Biochemist: Which surface of serine acetyltransferase does this minibinder cover?

The target sequence is: MINSIEKLHSYKTEDLKRYGNHKPTFKDLILHNESWYIYQYIKHLRYVEYYRNTKKSKILFLYHFFKYKRLGFKLKITIYPNTVGPGFRIYHVGDFIHVKPTCRIGRNCTILPGVVFGNKYEQADNAPVVVGDNCYLGLGAKIFGSVKIGNNVTIGANSVVTKDIPDNAIVGGIPAKIIRFKGNANKERE

The starting binder is: MSRDKEFEKVLKEFAKEGYDPEIAKKAYKEMKKEDKDIEEEDMDYEELVDLFKFIYEYLKENQ

The predicted pose of the binder on its target:
């Protein structure tokens, strides 16, 4: 939750690391490189979180909210505020992404186009999805809460997740099953 | 054209449509104080007009 200027800067710093610490530039904008638009969307989302949580300026909230909504429509991305941790990376656009308000996604996660967090049942609007740190959600994966996904999980392309996933698992299929477990993903210096 | 000159055009458009320009002036001042990244935003003139109309209507409604 971004509730201080220090946290805002920390989240922006961790997000930028996912671009090799090189902010997309005006050249990327002129060429319509998708990385510029994705970076801007996440940046405005972080400011929306900050101004909503701190209430320090209604005007700046409205500015960032305006940009966030219009970029989201252009990119077909809907990520509700306070759902994704720092170091969040989306690679590519071209299919919609939807992260509902009851999602909590950890640090350094990656989402590909077509990833949707939804409800398992027609009447269940409060079906939370919790995702740990360092997860990779492959192209077109669907996650139907309520589920808890551990740390360092890889979800294969076009998988449908309806059950909890333990740490370090690689899963795939419809419904998703554990294919294998990764080795020690938190290996320190060799 | 500088962002400042674009904003002056926004104020003229506001006057023609009967909008109070003081809300837009305050908003633009706050946006410029926040950081330089605003100058690098992808906003053409029409989007800039839409932005300030959105801010105006929202603040008007919530007074």
């Amino acid at each position: 939750m971004i509730n201080s200027i220090e946290k805002l800067h920390s989240y922006k710093t961790e997000d930028l690391k996912r671009y090799g610490n090189h902010k997309p530039t005006f050249k990327d904008l002129i060429l319509h490189n998708e990385s510029w638009y994705i970076y801007q969307y996440i940046k405005h989302l972080r400011y929306v979180e900050y101004y909503r949580n701190t209430k320090k300026s209604k005007i700046l909230f409205l500015y960032h909210f305006f940009k966030y909504k219009r970029l989201g429509f252009k990119l077909k991305i809907t990520i509700y505020p306070n759902t994704v941790g720092p170091g969040f990376r989306i690679y590519h656009v071209g299919d919609f992404i939807h992260v509902k308000p009851t999602c909590r996604i950890g640090r350094n996660c990656t989402i590909l186009p077509g990833v949707v967090f939804g409800n398992k049942y027609e009447q269940a609007d409060n079906a939370p999805v919790v995702v740990g740190d360092n997860c990779y959600l492959g192209l077109g994966a669907k996650i139907f809460g309520s589920v808890k996904i551990g740390n360092n999980v890889t979800i294969g392309a076009n998988s449908v997740v309806t059950k909890d996933i333990p740490d370090n698992a690689i899963v795939g299929g419809i419904p998703a099953k554990i294919i294998r477990f990764k080795g020690n993903a938190n290996k320190e210096r060799e | 054209m500088s962002r400042d000159k674009e904003f002056e055009k926004v104020l003229k458009e506001f006057a023609k449509e009967g909008y109070d320009p003081e809300i837009a002036k305050k908003a633009y001042k706050e946006m410029k104080k926040e950081d330089k990244d605003i100058e690098e935003e992808d906003m053409d003139y029409e989007e800039l007009v839409d932005l300030f109309k959105f801010i105006y209507e929202y603040l008007k409604e919530n007074q």

Structural biologist: A mostly helical face, where the target's Ile59, Leu62, Tyr63 and Phe66 lie near its basic Lys43, Lys67 and Arg70. All structures and outcomes here are computed, not measured.

Biochemist: Binder Ala27, in helix 2, rests against target Ile59. Would A27S be a step backward?

Structural biologist: No, the prediction is more like standing still. Serine keeps that contact, probably because it is also small. The starting design remains our baseline.

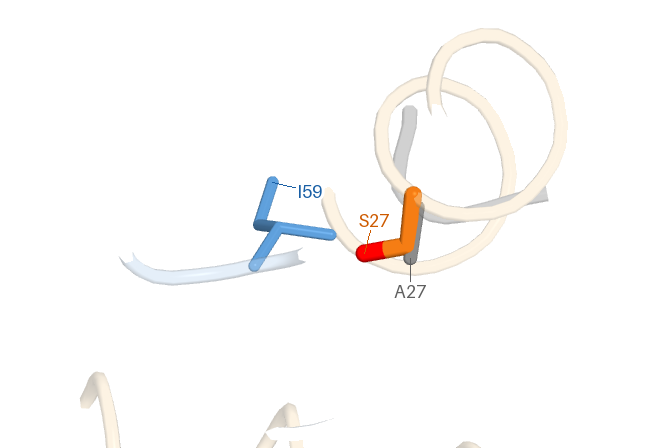
A27S beside target Ile59, with the old side chain gray, the new one orange and the target blue. The close-ups each come from a single predicted structure, whose polar contacts are dashed; a bond that most other predictions lack is treated as absent in the text.

Biochemist: Binder Met31, in helix 2, touches target Tyr63, and loop residue Glu41 pairs with target Lys43. How would M31R with E41D change engagement?

Structural biologist: Predicted engagement weakens greatly. The binder sits differently, with Arg31 lacking a steady partner and Asp41 reaching target Lys12 and Tyr47. A charge may disrupt packing at position 31, but the edits aren't separated.

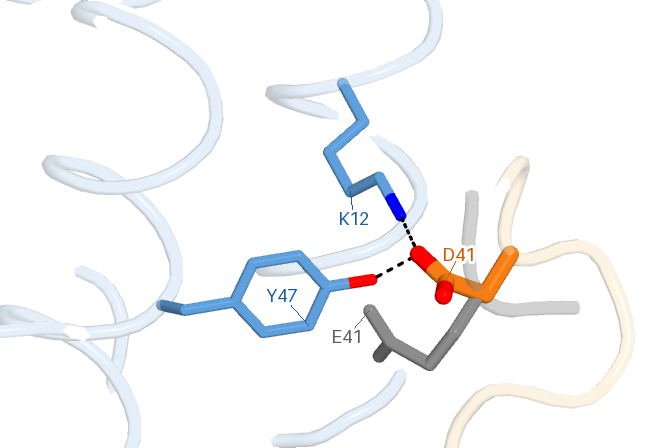
E41D with target Lys12 and Tyr47, the old binder laid onto the new pose.

Biochemist: Binder Ile38, in helix 3, has no consistent target contact. Is binding worse or better with I38F?

Structural biologist: Better, as modelled. Phe38 meets target Tyr63, plausibly because its ring reaches farther. Binder Asp35 and Glu41 gain hydrogen bonds to target His64 and Tyr63 respectively, though binder Lys26 and Glu34 lose contacts. I38F enters the baseline.

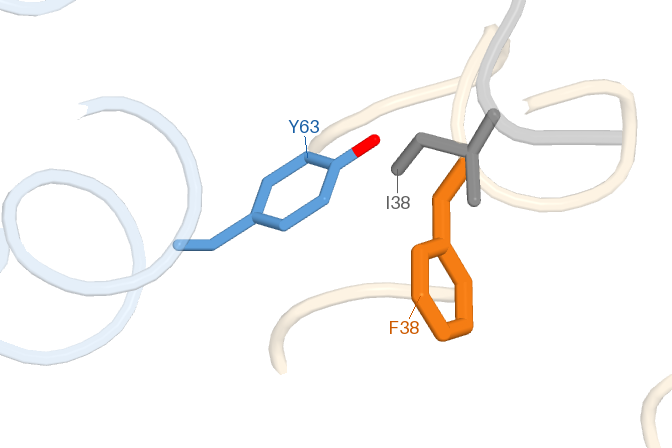
I38F beside target Tyr63.

Biochemist: Binder Glu30, in helix 2, hydrogen-bonds to target Ser57 and leans on Ile59. Is E30L an upgrade?

Structural biologist: No, a large predicted downgrade. Leucine still touches target Ile59, but the binder docks differently. The polar tip of glutamate may help position this helix.

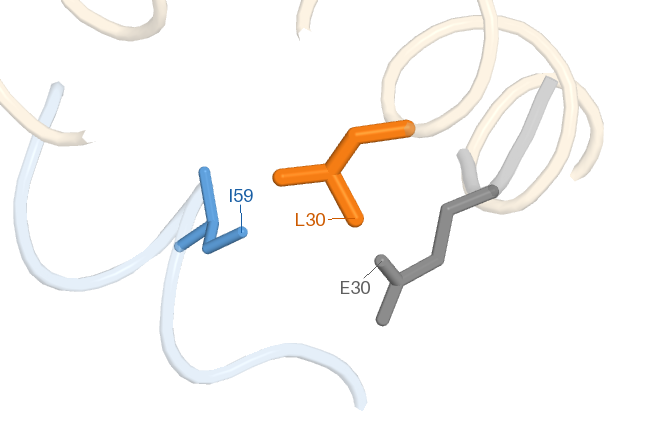
E30L with target Ile59, the old binder overlaid on the new pose.

Biochemist: Binder Met31 touches target Tyr63, while Glu41 now contacts target Lys43, His44, Tyr63 and Lys67. Tell me whether M31I with E41D binds better or worse than the baseline.

Structural biologist: Better, by prediction, and both edits carry forward. Ile31 stays against target Tyr63, Asp41 keeps the salt bridge to target Lys67, and binder Lys26 and Glu34 recover their contacts, though some others go. Branched isoleucine may seat helix 2 better. E41D also accompanies the unfavorable M31R, which suggests position 31 matters, but that candidate lacks Phe38, so neither edit earns sole credit.

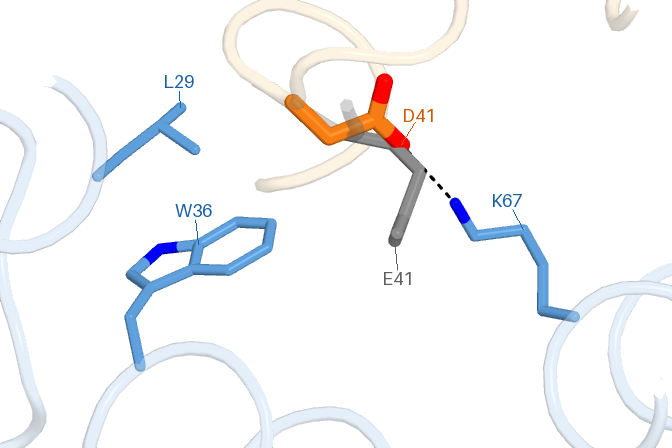
E41D with target Leu29, Trp36 and Lys67, the old binder overlaid on the new pose.

Biochemist: With binder Phe38 on target Tyr63 and Asp41 paired with target Lys67, would F38A plus D41S be a step backward?

Structural biologist: Yes, computed binding worsens. Ala38 only grazes target Tyr63, and Ser41 merely brushes target Leu29, Trp36 and Lys67. Losing the ring, the charge or both could explain it.

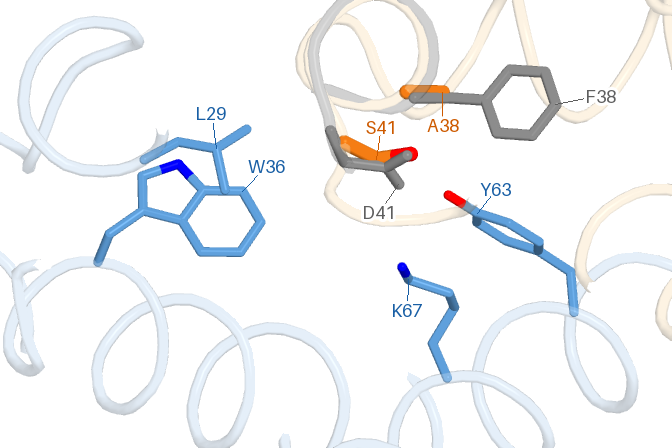
F38A and D41S with target Leu29, Trp36, Tyr63 and Lys67.

Biochemist: Binder Ile31 and loop residue Asp35 both touch target Tyr63; Asp35 also hydrogen-bonds to it and pairs with target Lys43. What does I31M with D35E do to engagement?

Structural biologist: It sharply weakens modelled engagement. The pose changes, and neither new residue holds a contact. Glutamate keeps the charge, so its extra length may be the trouble, though methionine could contribute.

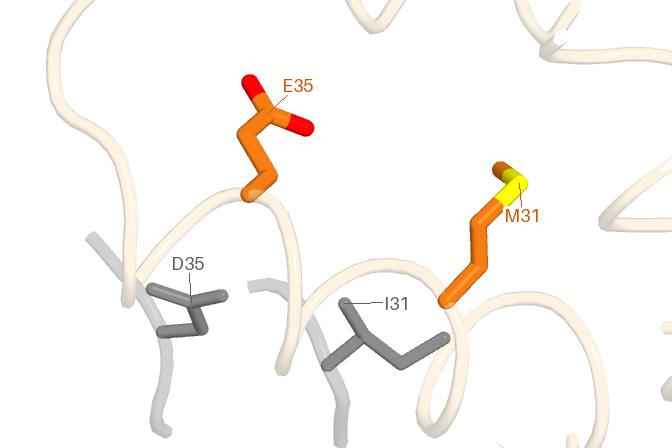
I31M and D35E, the old binder overlaid on the new pose.

Biochemist: Binder Glu30 bonds to target Ser57 and lies against Ile59 and Leu60. Is binding worse or better with E30W?

Structural biologist: Far worse, in the prediction. Tryptophan touches the same hydrophobic residues, but the binder reorients. Bulk apparently cannot replace what the carboxylate supplies.

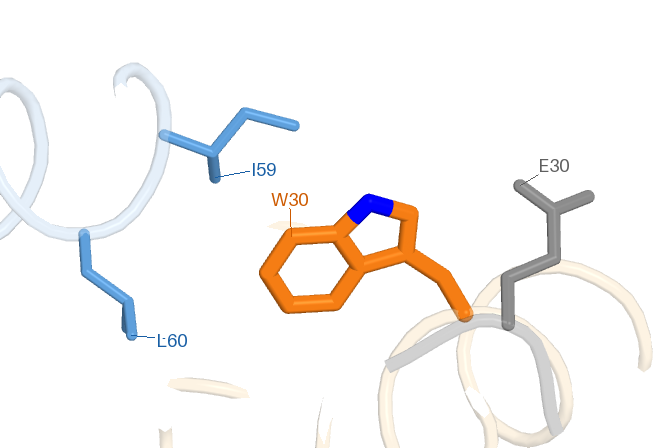
E30W with target Ile59 and Leu60, the old binder overlaid on the new pose.

Biochemist: Binder Glu30 has those same partners, and loop residue Asp42 touches target Leu29, hydrogen-bonds to Tyr37 and pairs with Lys74. Is E30L with D42P an upgrade?

Structural biologist: No, a steep computed downgrade. In a different pose, Leu30 has no stable partner and Pro42 skims target His9, Lys12 and Tyr47. Proline may constrain the loop, but E30L is damaging alone and might suffice.

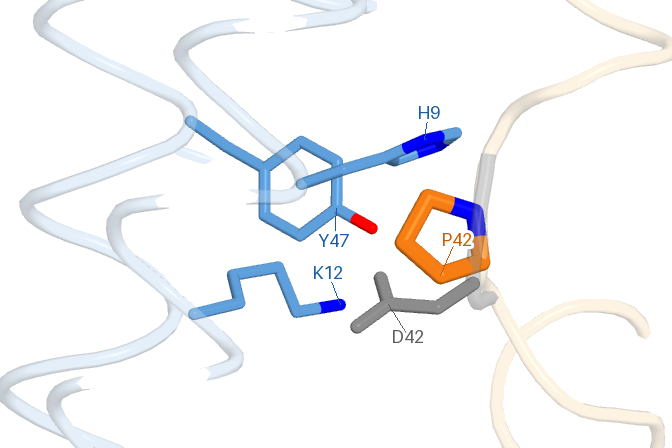
D42P with target His9, Lys12 and Tyr47, the old binder overlaid on the new pose.

Biochemist: Binder Asp50, in helix 4, touches target Phe66 and forms a salt bridge with Arg70. Does D50N leave binding better or worse than the baseline?

Structural biologist: Predicted binding looks about equal, so the baseline stands. Asparagine stays against target Phe66 without the salt bridge, suggesting that this charge is dispensable.

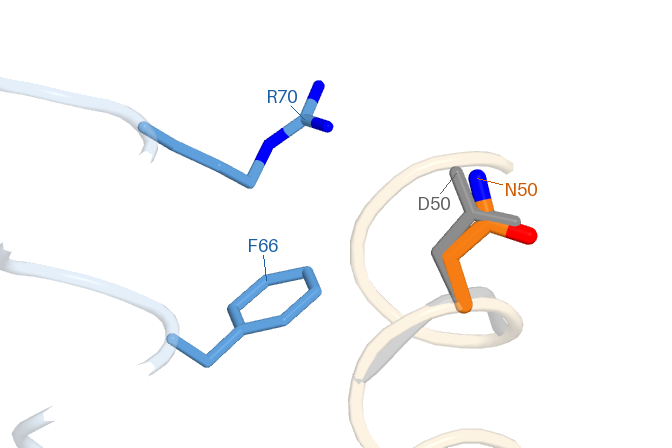
D50N with target Phe66 and Arg70.

Biochemist: Binder Asp35 links target Lys43 and Tyr63. Would D35G set the binder back?

Structural biologist: Yes, expected binding worsens greatly. Glycine holds neither partner and the pose shifts. Binder Glu34 loses packing against target Tyr47 and Tyr51, and binder Asp37 loses its bridge to target Lys23. The missing carboxylate and a looser loop may both matter.

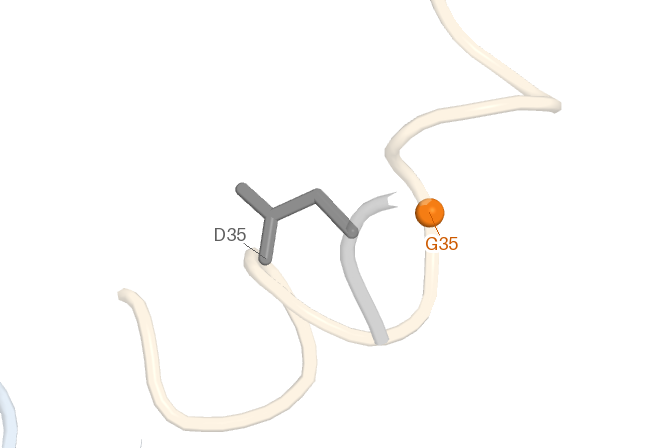
D35G, the old binder overlaid on the new pose.

Biochemist: Binder Ser2 and Gln63, at the chain's ends, have no lasting target contacts. How would S2K with Q63N change engagement?

Structural biologist: Modelled engagement is essentially unchanged, probably because the replacements also stay off the interface. Neither is kept.

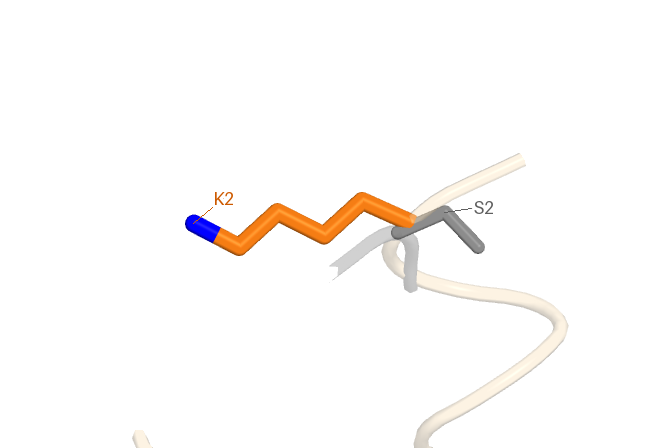
S2K on the binder.

Biochemist: Binder Leu59, in helix 4, nestles against target Lys58, Ile59 and Leu62. Is binding worse or better with L59N?

Structural biologist: Neither, as predicted, so leucine stays. Asparagine hardly reaches those residues, and binder Glu30 loses its bond to target Ser57. New contacts may compensate: binder Ile55 meets target Tyr63, while binder Tyr58 and Asn62 meet target Lys58.

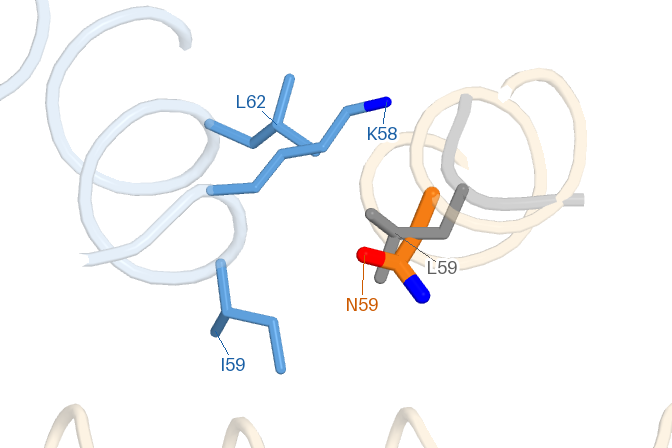
L59N with target Lys58, Ile59 and Leu62.

Biochemist: Binder Glu34, in helix 2, lies against target Tyr47, Tyr51 and Leu60, with hydrogen bonds to Tyr51 and His64. Binder Phe38 touches target Tyr63. Is E34S with F38I an upgrade?

Structural biologist: No, a major predicted downgrade. The binder settles differently, with Ser34 unengaged and Ile38 against target Ile5, Leu8 and Tyr47. Serine is probably too short for glutamate's network, but the helpful ring disappears too.

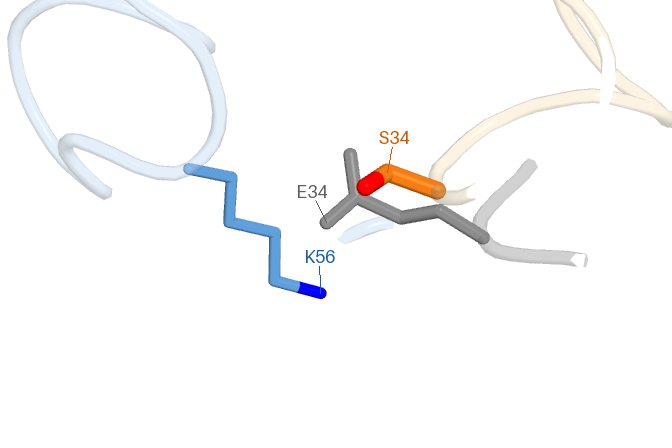
E34S with target Lys56, the old binder overlaid on the new pose.

Biochemist: Given binder Asp35's bonds to target Lys43 and Tyr63, tell me whether D35F binds better or worse than the baseline.

Structural biologist: Much worse, as computed. Phenylalanine finds no steady contact and the pose changes. Together with the glycine and glutamate candidates, this suggests a need for a short acidic side chain.

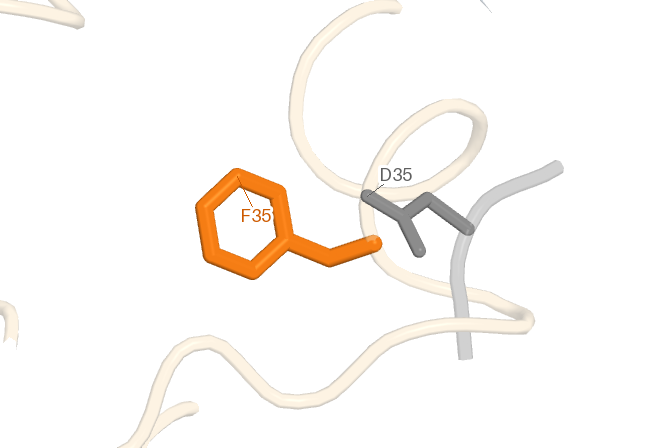
D35F, the old binder overlaid on the new pose.

Biochemist: Binder Glu40, in helix 3, rests on target Phe26. Would E40S be a step backward?

Structural biologist: No, predicted binding holds about level, and the edit isn't kept. Serine also touches target Phe26, so neither length nor charge seems essential here.

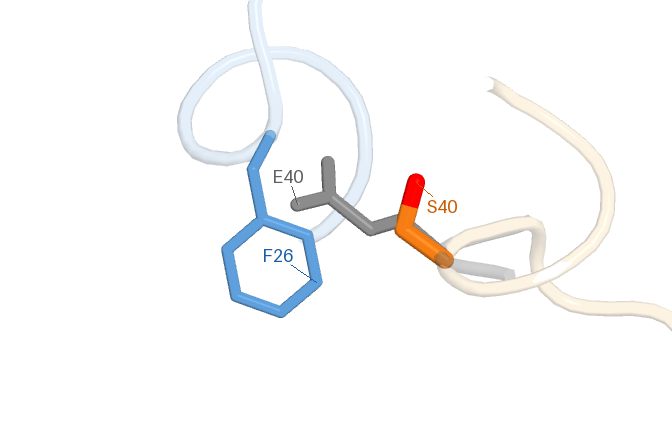
E40S beside target Phe26.

Biochemist: Which design comes out best overall?

Structural biologist: The one carrying M31I, I38F and E41D, predicted to bind far better than the start, with a confidently modelled interface.

Its sequence is: MSRDKEFEKVLKEFAKEGYDPEIAKKAYKEIKKEDKDFEEDDMDYEELVDLFKFIYEYLKENQ

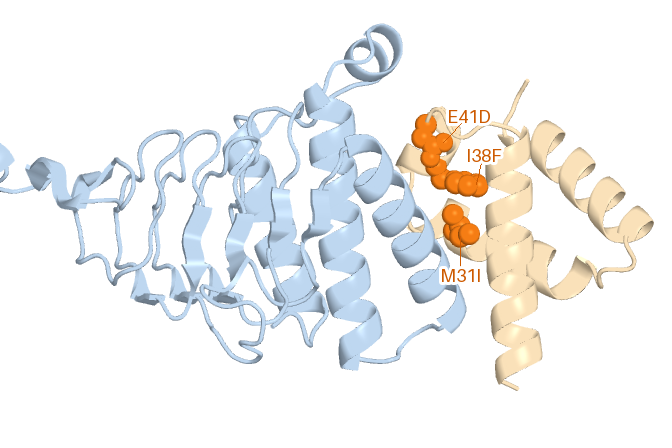
The whole final complex, with the target pale blue, the binder pale orange and the side chains changed by M31I, I38F and E41D as orange spheres.

Biochemist: So what does this target want from a binder?

Structural biologist: The predictions favor hydrophobic packing bordered by well-placed acids. Target Tyr63 takes an aromatic ring at binder position 38, the only gain isolated by a single edit, alongside nonpolar Ile31. Binder Leu51, Phe54, Ile55 and Tyr58 cover target Leu62 and Phe66, though no candidate tests them.

Around that patch, they favor binder Glu30 near target Ser57 and binder Asp35 between target Lys43 and Tyr63. Glu30's hydrogen bond may not be the whole explanation, since L59N loses it without evident cost. Paired edits also support binder Glu34 at target Tyr51 and His64, and binder Asp41 at target Lys67.

Binder positions 27, 40, 50 and 59 and the chain ends tolerate the edits tried. The predictions disfavor large hydrophobic residues at 30 and lengthening, removing or making aromatic the side chain at 35. Less certainly, since each comes with another edit, they disfavor arginine at 31, proline at 42 and small side chains at 34, 38 or 41.